The target is a DNA-binding MarR family transcriptional regulator from Actinomycetes.

Target sequence: MTGSGSDTIGDAGGETGGHPTTTLNDVVHQRVRLGILTVLQETQRADFGYLKSALELTDGNLGRHIEILEKQGLVATTKGYQGRRPRTWVEITAEGRRALAAEMKALKRLLTRFEHSEKPPAQD

Starting minibinder sequence: QSIRELVIENLRLVIEALDAGDIKEYVRVSKEVYKKAREYLAKNRGFDLNLSDEETDKIISEELRS

Predicted complex (target, then binder):
């Protein structure tokens, strides 16, 4: 009998979950994905090259994050050509705008809490 | 200098940049935070300086949940 399942203590009685400040949307909270949605909120739609340049990313890194956002329904992609050049367009969805707005609201509430509860120490 | 204090100062700069629509500033601030976070973790928690941004995010998120 291998009673090694004791490495999981998952009986914390719900104390480890449900914190109001821990409900930030993990998909939107990630630095690159937050940046993508913020650019698209301004432009509604942008091509891959524009996003890559504005956010200073590699093709692979940007592509991975766009796939994650699309899988969650926060952006939509359209592929086509300009002449012989392939182009990928990325557009924020209504759900993406809602998710970004909620994340910004949560971040501002978090900052306000820290400013009211912690006085800044003297600099250096 | 704790990771929490670093994140709090970064949060102010991030929000200001995003509200202004200043993506260049947002990118700059975000990169600086990951650099400082990796340095902090290497110095104080024994992590490798080679942490990916994703690994760094995971560790920082767990620190903030406390």
């Amino acid at each position: 009998m291998t009673g090694s399942g004791s490495d999981t203590i998952g009986d914390a009685g719900g104390e480890t979950g449900g914190h109001p400040t821990t409900t930030l949307n993990d998909v939107v909270h990630q630095r690159v994905r937050l940046g993508i949605l913020t650019v698209l909120q301004e432009t509604q739609r942008a091509d891959f090259g524009y996003l890559k340049s504005a956010l200073e990313l590699t093709d692979g890194n940007l592509g991975r994050h766009i796939e994650i956002l699309e899988k969650q329904g926060l952006v939509a992609t359209t592929k086509g050509y300009q002449g012989r050049r392939p182009r990928t367009w990325v557009e924020i969805t209504a759900e993406g705008r809602r998710a970004l707005a909620a994340e910004m609201k949560a971040l501002k509430r978090l900052l306000t809490r820290f400013e009211h509860s912690e006085k800044p120490p003297a600099q250096d | 200098q704790s990771i929490r204090e670093l994140v709090i100062e970064n949060l102010r700069l991030v929000i200001e940049a995003l509200d202004a629509g200043d993506i260049k500033e947002y990118v700059r601030v975000s990169k600086e935070v990951y650099k400082k976070a990796r340095e902090y973790l290497a110095k104080n928690r024994g992590f490798d300086l080679n942490l990916s941004d994703e690994e760094t995010d995971k560790i920082i998120s767990e620190e903030l949940r406390s």

All structures and binding effects described here are computer predictions, not measurements.

Which direction does predicted binding move with the binder substitutions I8->W and Y34->D? Nowhere; it stays about flat. In helix 1, I8 rests against target F114, and the larger tryptophan reaches target L110 as well. In helix 2, Y34 lies against target R31, which the short aspartate only grazes. The binder also shifts, and its E54 forms a salt bridge with target R33. Gains and losses may cancel, and the starting design remains the parent sequence, the one on which the next variant is built.

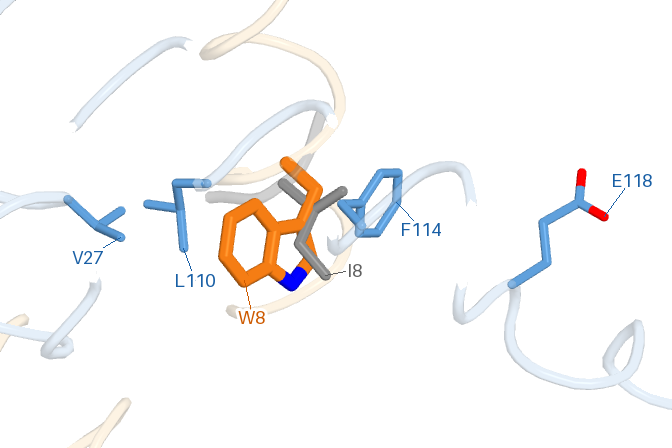
Binder I8->W near target V27, L110, F114 and E118, with the old side chain gray, the new one orange and target residues blue. In every panel, a dashed line is a polar contact in that particular model; the text goes by what most predictions agree on, which may be fewer bonds.

Judge the Y26->F, V27->E variant: does modelled binding drop? Yes, it drops. In helix 2 of the parent sequence, Y26 lies against target R31 and G35 and hydrogen-bonds to the R31 backbone, while binder V27 meets target L55 and E56. Phenylalanine lacks the tyrosine hydroxyl, and glutamate would bring a negative charge close to target E56. Either could hurt, but the variant cannot be placed reliably on the target, so both explanations are inferences.

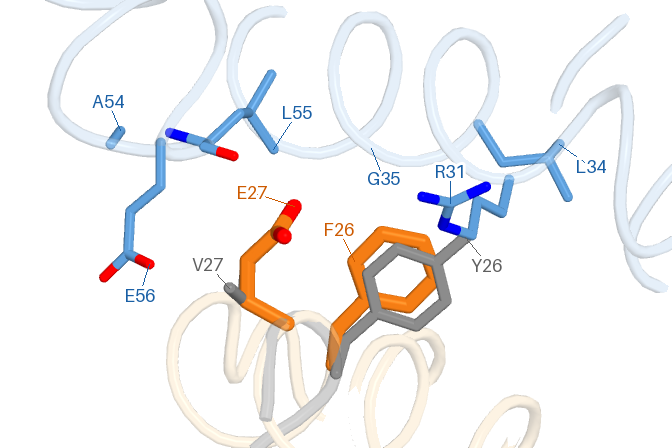
Binder Y26->F and V27->E, with target R31, L34, G35, A54, L55 and E56.

Does Y26->R with D57->E strengthen or weaken the predicted complex? It weakens it greatly, and no dependable binding geometry emerges. Arginine replaces the ring that lies over target R31 and G35 with a flexible cation, which R31 may repel. Binder D57, in helix 3, has no consistent target contact to lose, so suspicion falls mainly on position 26, although this round does not separate the two.

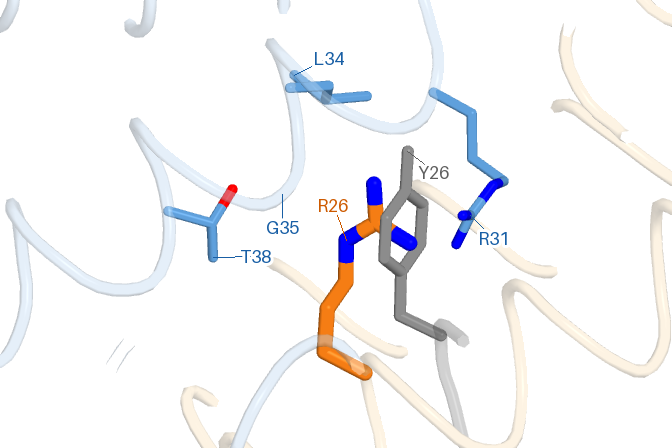
Binder Y26->R, with target R31, L34, G35 and T38.

Would the D19->S, E54->M variant be expected to bind better or worse than the parent sequence? Neither; about the same. D19, in binder helix 1, forms a salt bridge with target K108, whereas serine only brushes K108 and M104. Binder position 54, in helix 3, makes no lasting contact as either glutamate or methionine. The bridge appears dispensable, perhaps because water competes well for both charges.

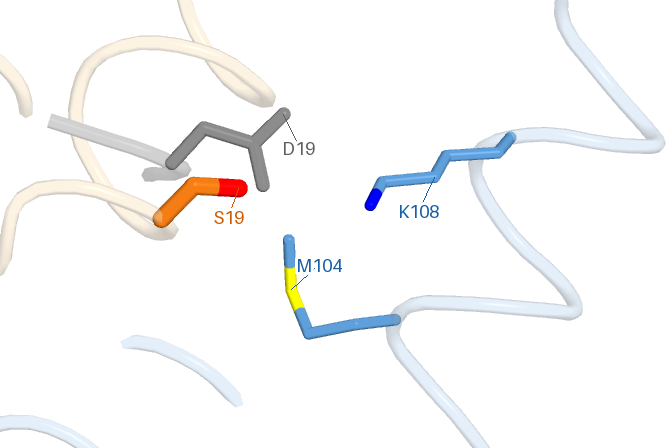
Binder D19->S beside target M104 and K108.

Which label fits L18->P with K31->M: beneficial, detrimental or neutral? Detrimental, and severely so in the prediction. L18, in binder helix 1, nestles among target L34, T38 and M104, and K31, in helix 2, pairs with target E56. The variant has no trustworthy placement. Methionine cannot keep the salt bridge, but proline is the likelier culprit: it removes the leucine side chain and, lacking a backbone amide hydrogen, tends to break a helix.

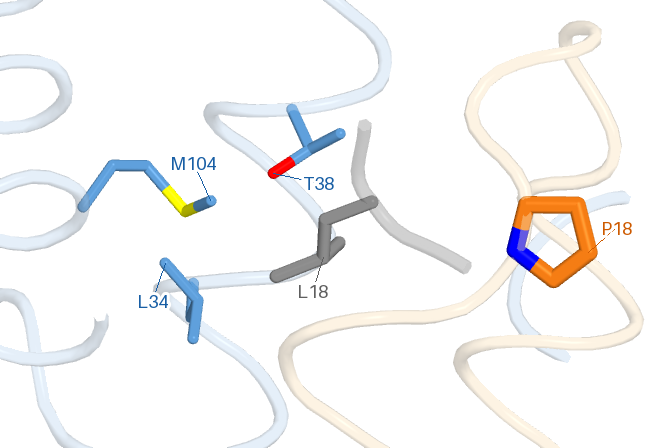
Binder L18->P, laid onto the earlier design's pose, with target L34, T38 and M104.

Which way does computed binding move with D19->E and I23->E? Downward. Glutamate at binder position 19 preserves the charge that pairs with target K108. At position 23, in helix 2, it replaces an isoleucine that sits against target T38 and V39. The new contacts are too uncertain to describe, but burying a carboxylate against a largely nonpolar patch is usually costly and could account for the decline.

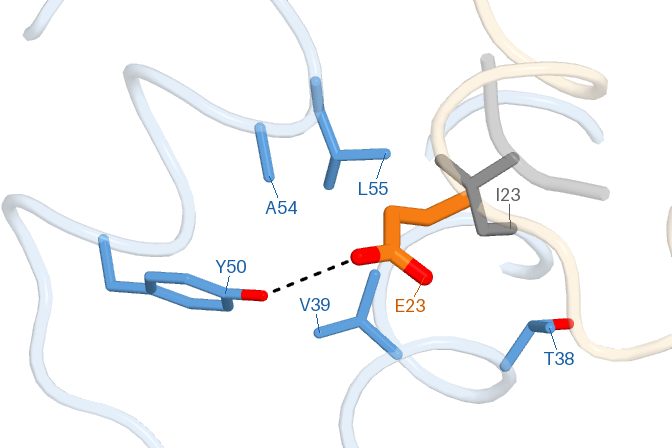
Binder I23->E, with target T38, V39, Y50, A54 and L55.

Consider the L11->V, I15->M variant: does predicted binding drop? Yes, it does. Both residues project from binder helix 1 toward the same target helix. L11 touches target L107, L110 and L111; valine keeps only L111 of these and picks up target V27. I15 touches target L107, K108 and L111; methionine trades L111 for M104. Binder V7 gains a contact with target L24, but that apparently does not repay the thinner coverage of the leucine patch.

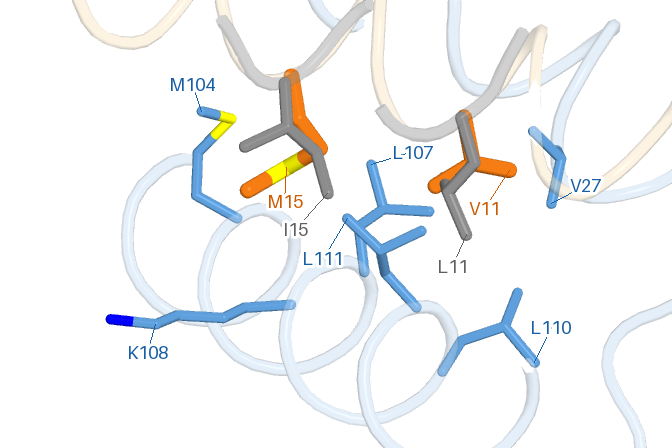
Binder I15->M and L11->V, with target V27, M104, L107, K108, L110 and L111.

Does V27->I with R65->M strengthen or weaken the modelled complex? It does neither. Isoleucine at binder position 27 meets target L55 and E56 just as valine does, so the extra carbon fits without finding a new partner. In binder helix 3, R65 skims target T22 and methionine skims T21 instead. With so little changed at the interface, a level result makes sense.

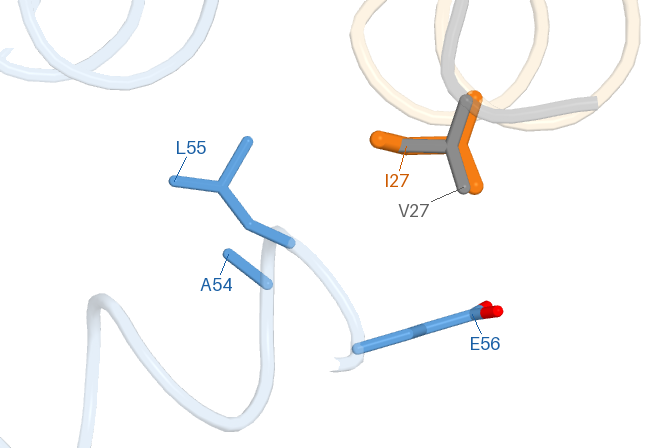
Binder V27->I beside target A54, L55 and E56.

Would the Y26->V, S30->Q variant bind better or worse than the parent sequence? About the same, by prediction. Valine gives up the tyrosine's packing and its hydrogen bond to the backbone of target R31. One turn along helix 2, however, glutamine settles against R31, which serine hardly reaches. Binder V7 and L11 also gain target L24, while binder L18 loses target T38. The tyrosine is therefore replaceable in this setting, possibly because the glutamine compensates.

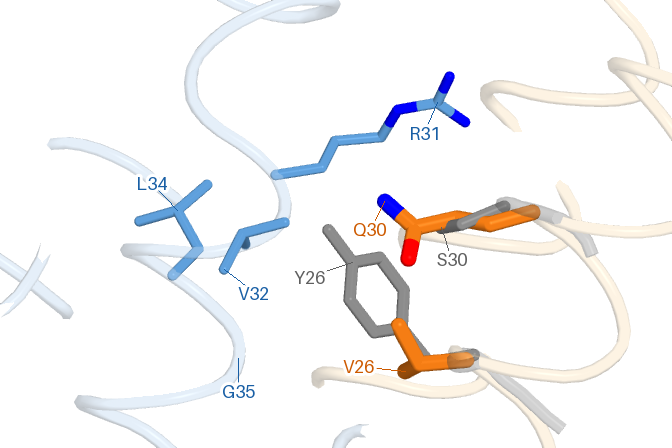
Binder Y26->V and S30->Q, with target R31, V32, L34 and G35.

Is V7->Y with I8->V beneficial, detrimental or neutral? Beneficial for predicted binding, and this variant becomes the parent sequence. In binder helix 1, V7 has no regular partner, whereas tyrosine reaches just far enough to brush target H29, L107 and L110. Valine at position 8 keeps the isoleucine's contact with target F114. The ring may help cover the edge of the hydrophobic patch, though such light contacts explain little, and neither substitution is tested alone.

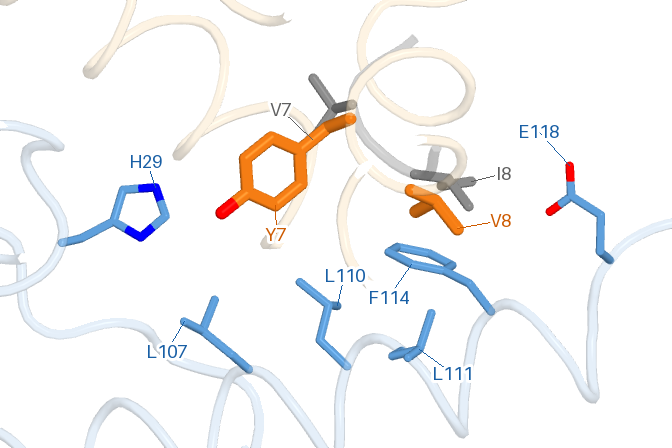
Binder I8->V and V7->Y, with target H29, L107, L110, L111, F114 and E118.

Which direction does expected binding take with K31->E and S61->N? It stays essentially flat. Reversing the charge at binder position 31 turns a salt bridge with target E56 into a meeting of two acids. At position 61, in helix 3, asparagine only grazes target H29, as serine does. The contacts would suggest a penalty, so its absence implies that this charge pair contributes little. Neither substitution is kept.

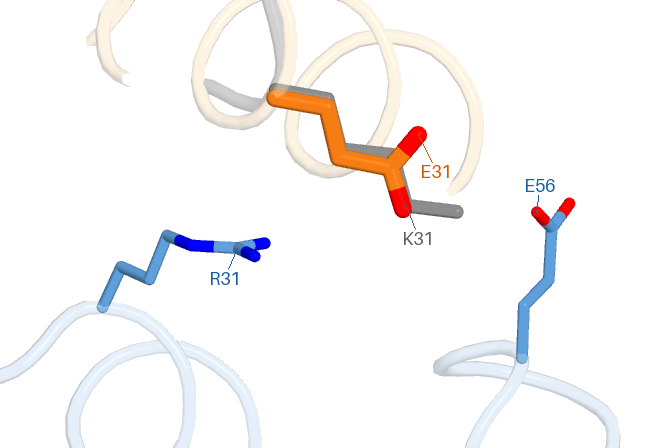
Binder K31->E, with target R31 and E56.

Judge the S61->L, S66->Q variant: does computed binding drop? No, it climbs, and both substitutions pass into the parent sequence. Where binder S61 scarcely reaches target H29, leucine fits against target L24, D26 and H29. Position 66, at the binder's tail, has no persistent contact before or after. Binder Y26 loses a contact it had with target L34. The added nonpolar packing from helix 3 is the likelier source of the gain, though the glutamine may contribute.

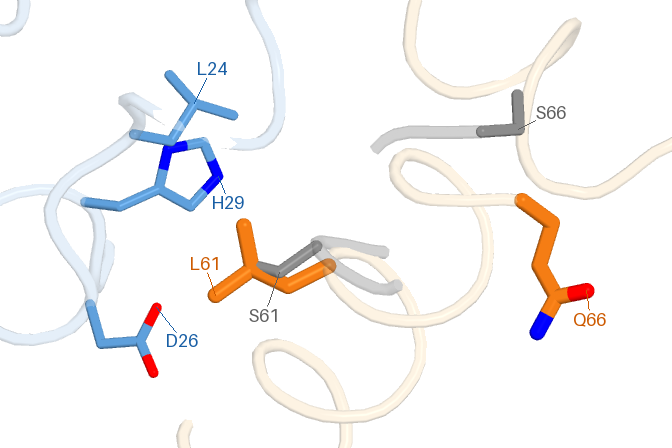
Binder S61->L and S66->Q, with target L24, D26 and H29.

Does I23->V with V27->A strengthen or weaken the predicted complex? It weakens it. Both substitutions trim side chains on binder helix 2. Position 23 keeps target V39 but loses T38, and alanine at position 27 no longer holds target L55 or E56. Binder E5 also ends up near the like-charged target E118. This face of the helix seems to need enough nonpolar bulk to span the gap to the target.

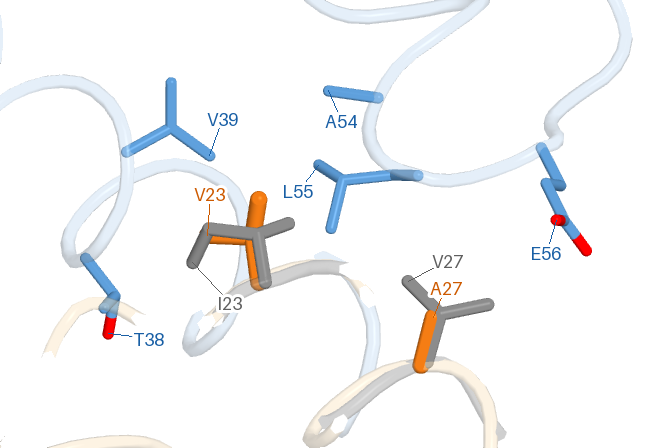
Binder I23->V and V27->A, with target T38, V39, A54, L55 and E56.

Would the V33->G, E54->D variant bind better or worse than the parent sequence? Better, as modelled, so both substitutions are carried forward. In the parent sequence for this round, E54 forms a salt bridge with target R33; the shorter aspartate hydrogen-bonds to target Q30 instead. Binder position 33, in helix 2, has no stable target contact with either residue. Farther away, binder R4 gains a hydrogen bond to target S117 and binder Y7 settles onto target L110 and F114, while binder D57 and L61 lose their packing against target Q30 and H29, respectively. The benefit may come from these scattered adjustments and cannot be assigned to either substitution.

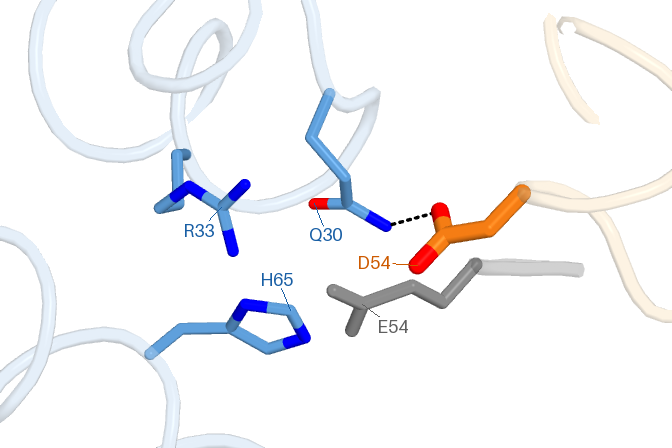
Binder E54->D, with target Q30, R33 and H65.

Which label suits Y26->W with Y34->Q: beneficial, detrimental or neutral? Detrimental, with a large predicted loss. Tryptophan keeps the tyrosine's contacts with target R31, L34 and G35 and adds L55, but it loses the hydrogen bond to the R31 backbone. Glutamine at binder position 34 lets go of R31 too. Each tyrosine has been replaced in an earlier round without a net cost, so the trouble may lie in loosening both holds on R31 at once, or in accommodating the bulkier ring.

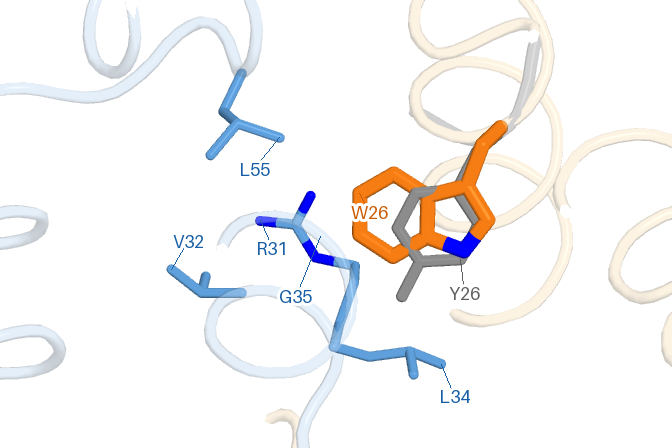
Binder Y26->W, with target R31, V32, L34, G35 and L55.

Which way does modelled binding move with V8->W and I15->G? Sharply downward. Tryptophan retains the valine's contact with target F114 and adds E115, but glycine leaves only a faint touch on target L107 where isoleucine covers L107, K108 and L111. The binder shifts, and its R4, Y7 and R12 lose target S117, L110 and L111, respectively. Since tryptophan at position 8 is tolerated in the first round, in a different background, the stronger suspect is glycine, which removes packing and can destabilize a helix.

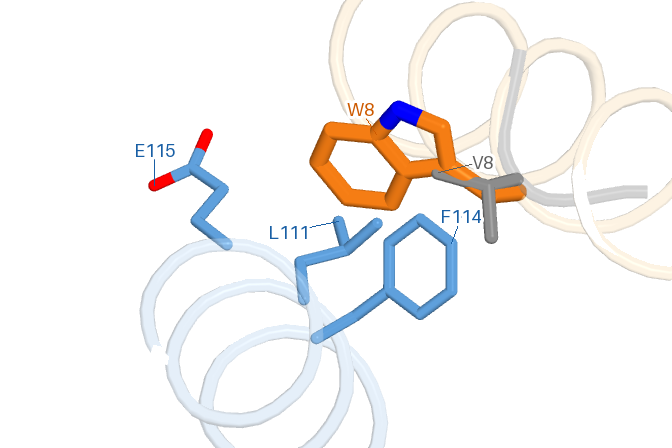
Binder V8->W, with the old binder laid onto the new pose, near target L111, F114 and E115.

Consider the I15->K, D19->N variant: does predicted binding drop? Yes, it drops. Lysine at binder position 15 still lies along target K108 and L111 but loses L107. Asparagine at position 19 gives up the salt bridge to target K108 and merely brushes M104, and binder L61 loses target L24. Serine at position 19 is tolerated without that bridge, which points toward the lysine, a positive charge placed among leucines and beside another lysine.

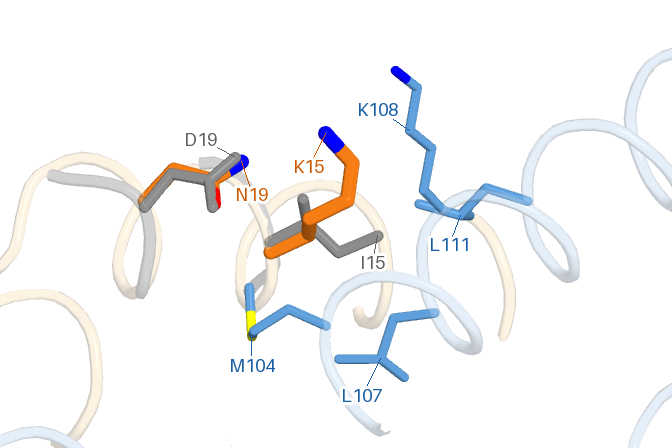
Binder I15->K and D19->N, with target M104, L107, K108 and L111.

The best design overall is the parent sequence established by V33->G and E54->D, which also carries V7->Y, I8->V, S61->L and S66->Q. It is predicted to bind far better than the starting design, and its interface is modelled with confidence.

Final sequence: QSIRELYVENLRLVIEALDAGDIKEYVRVSKEGYKKAREYLAKNRGFDLNLSDDETDKIILEELRQ

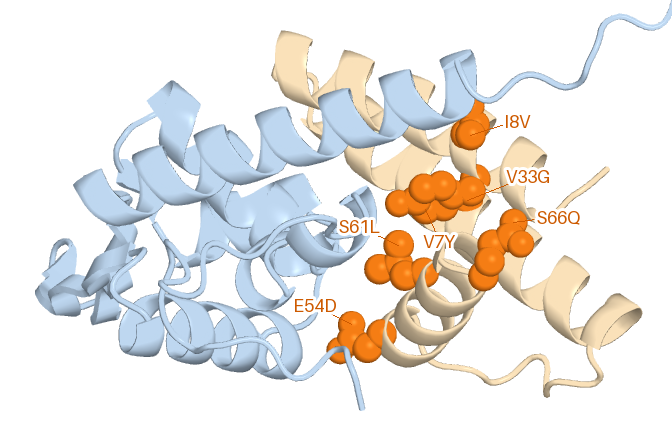
The whole final complex, with the target pale blue, the binder pale orange and side chains that differ from the start as orange spheres.

So what does this target want from a binder? Along helix 1, the predictions favor a hydrophobic face against target M104, L107, L110, L111 and F114: tyrosine at binder position 7 together with valine at 8, leucine at 11, isoleucine at 15, and leucine at 18, which also reaches target L34 and T38. Binder R4 and R12 add polar links to target S117 and E115.

On helix 2, they favor branched nonpolar side chains, with isoleucine at 23 against target T38 and V39, and valine or isoleucine at 27 against target L55. They also favor keeping target R31 well surrounded, here by binder Y26 with its hydrogen bond, S30, Y34 and, from helix 3, D53. Elsewhere on helix 3, the preferred design offers leucine at 61 to target T21 and L24 and aspartate at 54 to target Q30, each introduced alongside another substitution, while binder L64 and R65 engage target H19.

The variants to avoid, according to these paired comparisons, put proline or glycine into the contact face of helix 1, shrink its leucines or the nonpolar pair at 23 and 27, place a charge at binder positions 15, 23, 26 or 27, or disturb both tyrosines around target R31 together. The salt bridges from binder D19 and K31 appear more negotiable, and predicted binding seems to depend chiefly on well-fitted nonpolar packing.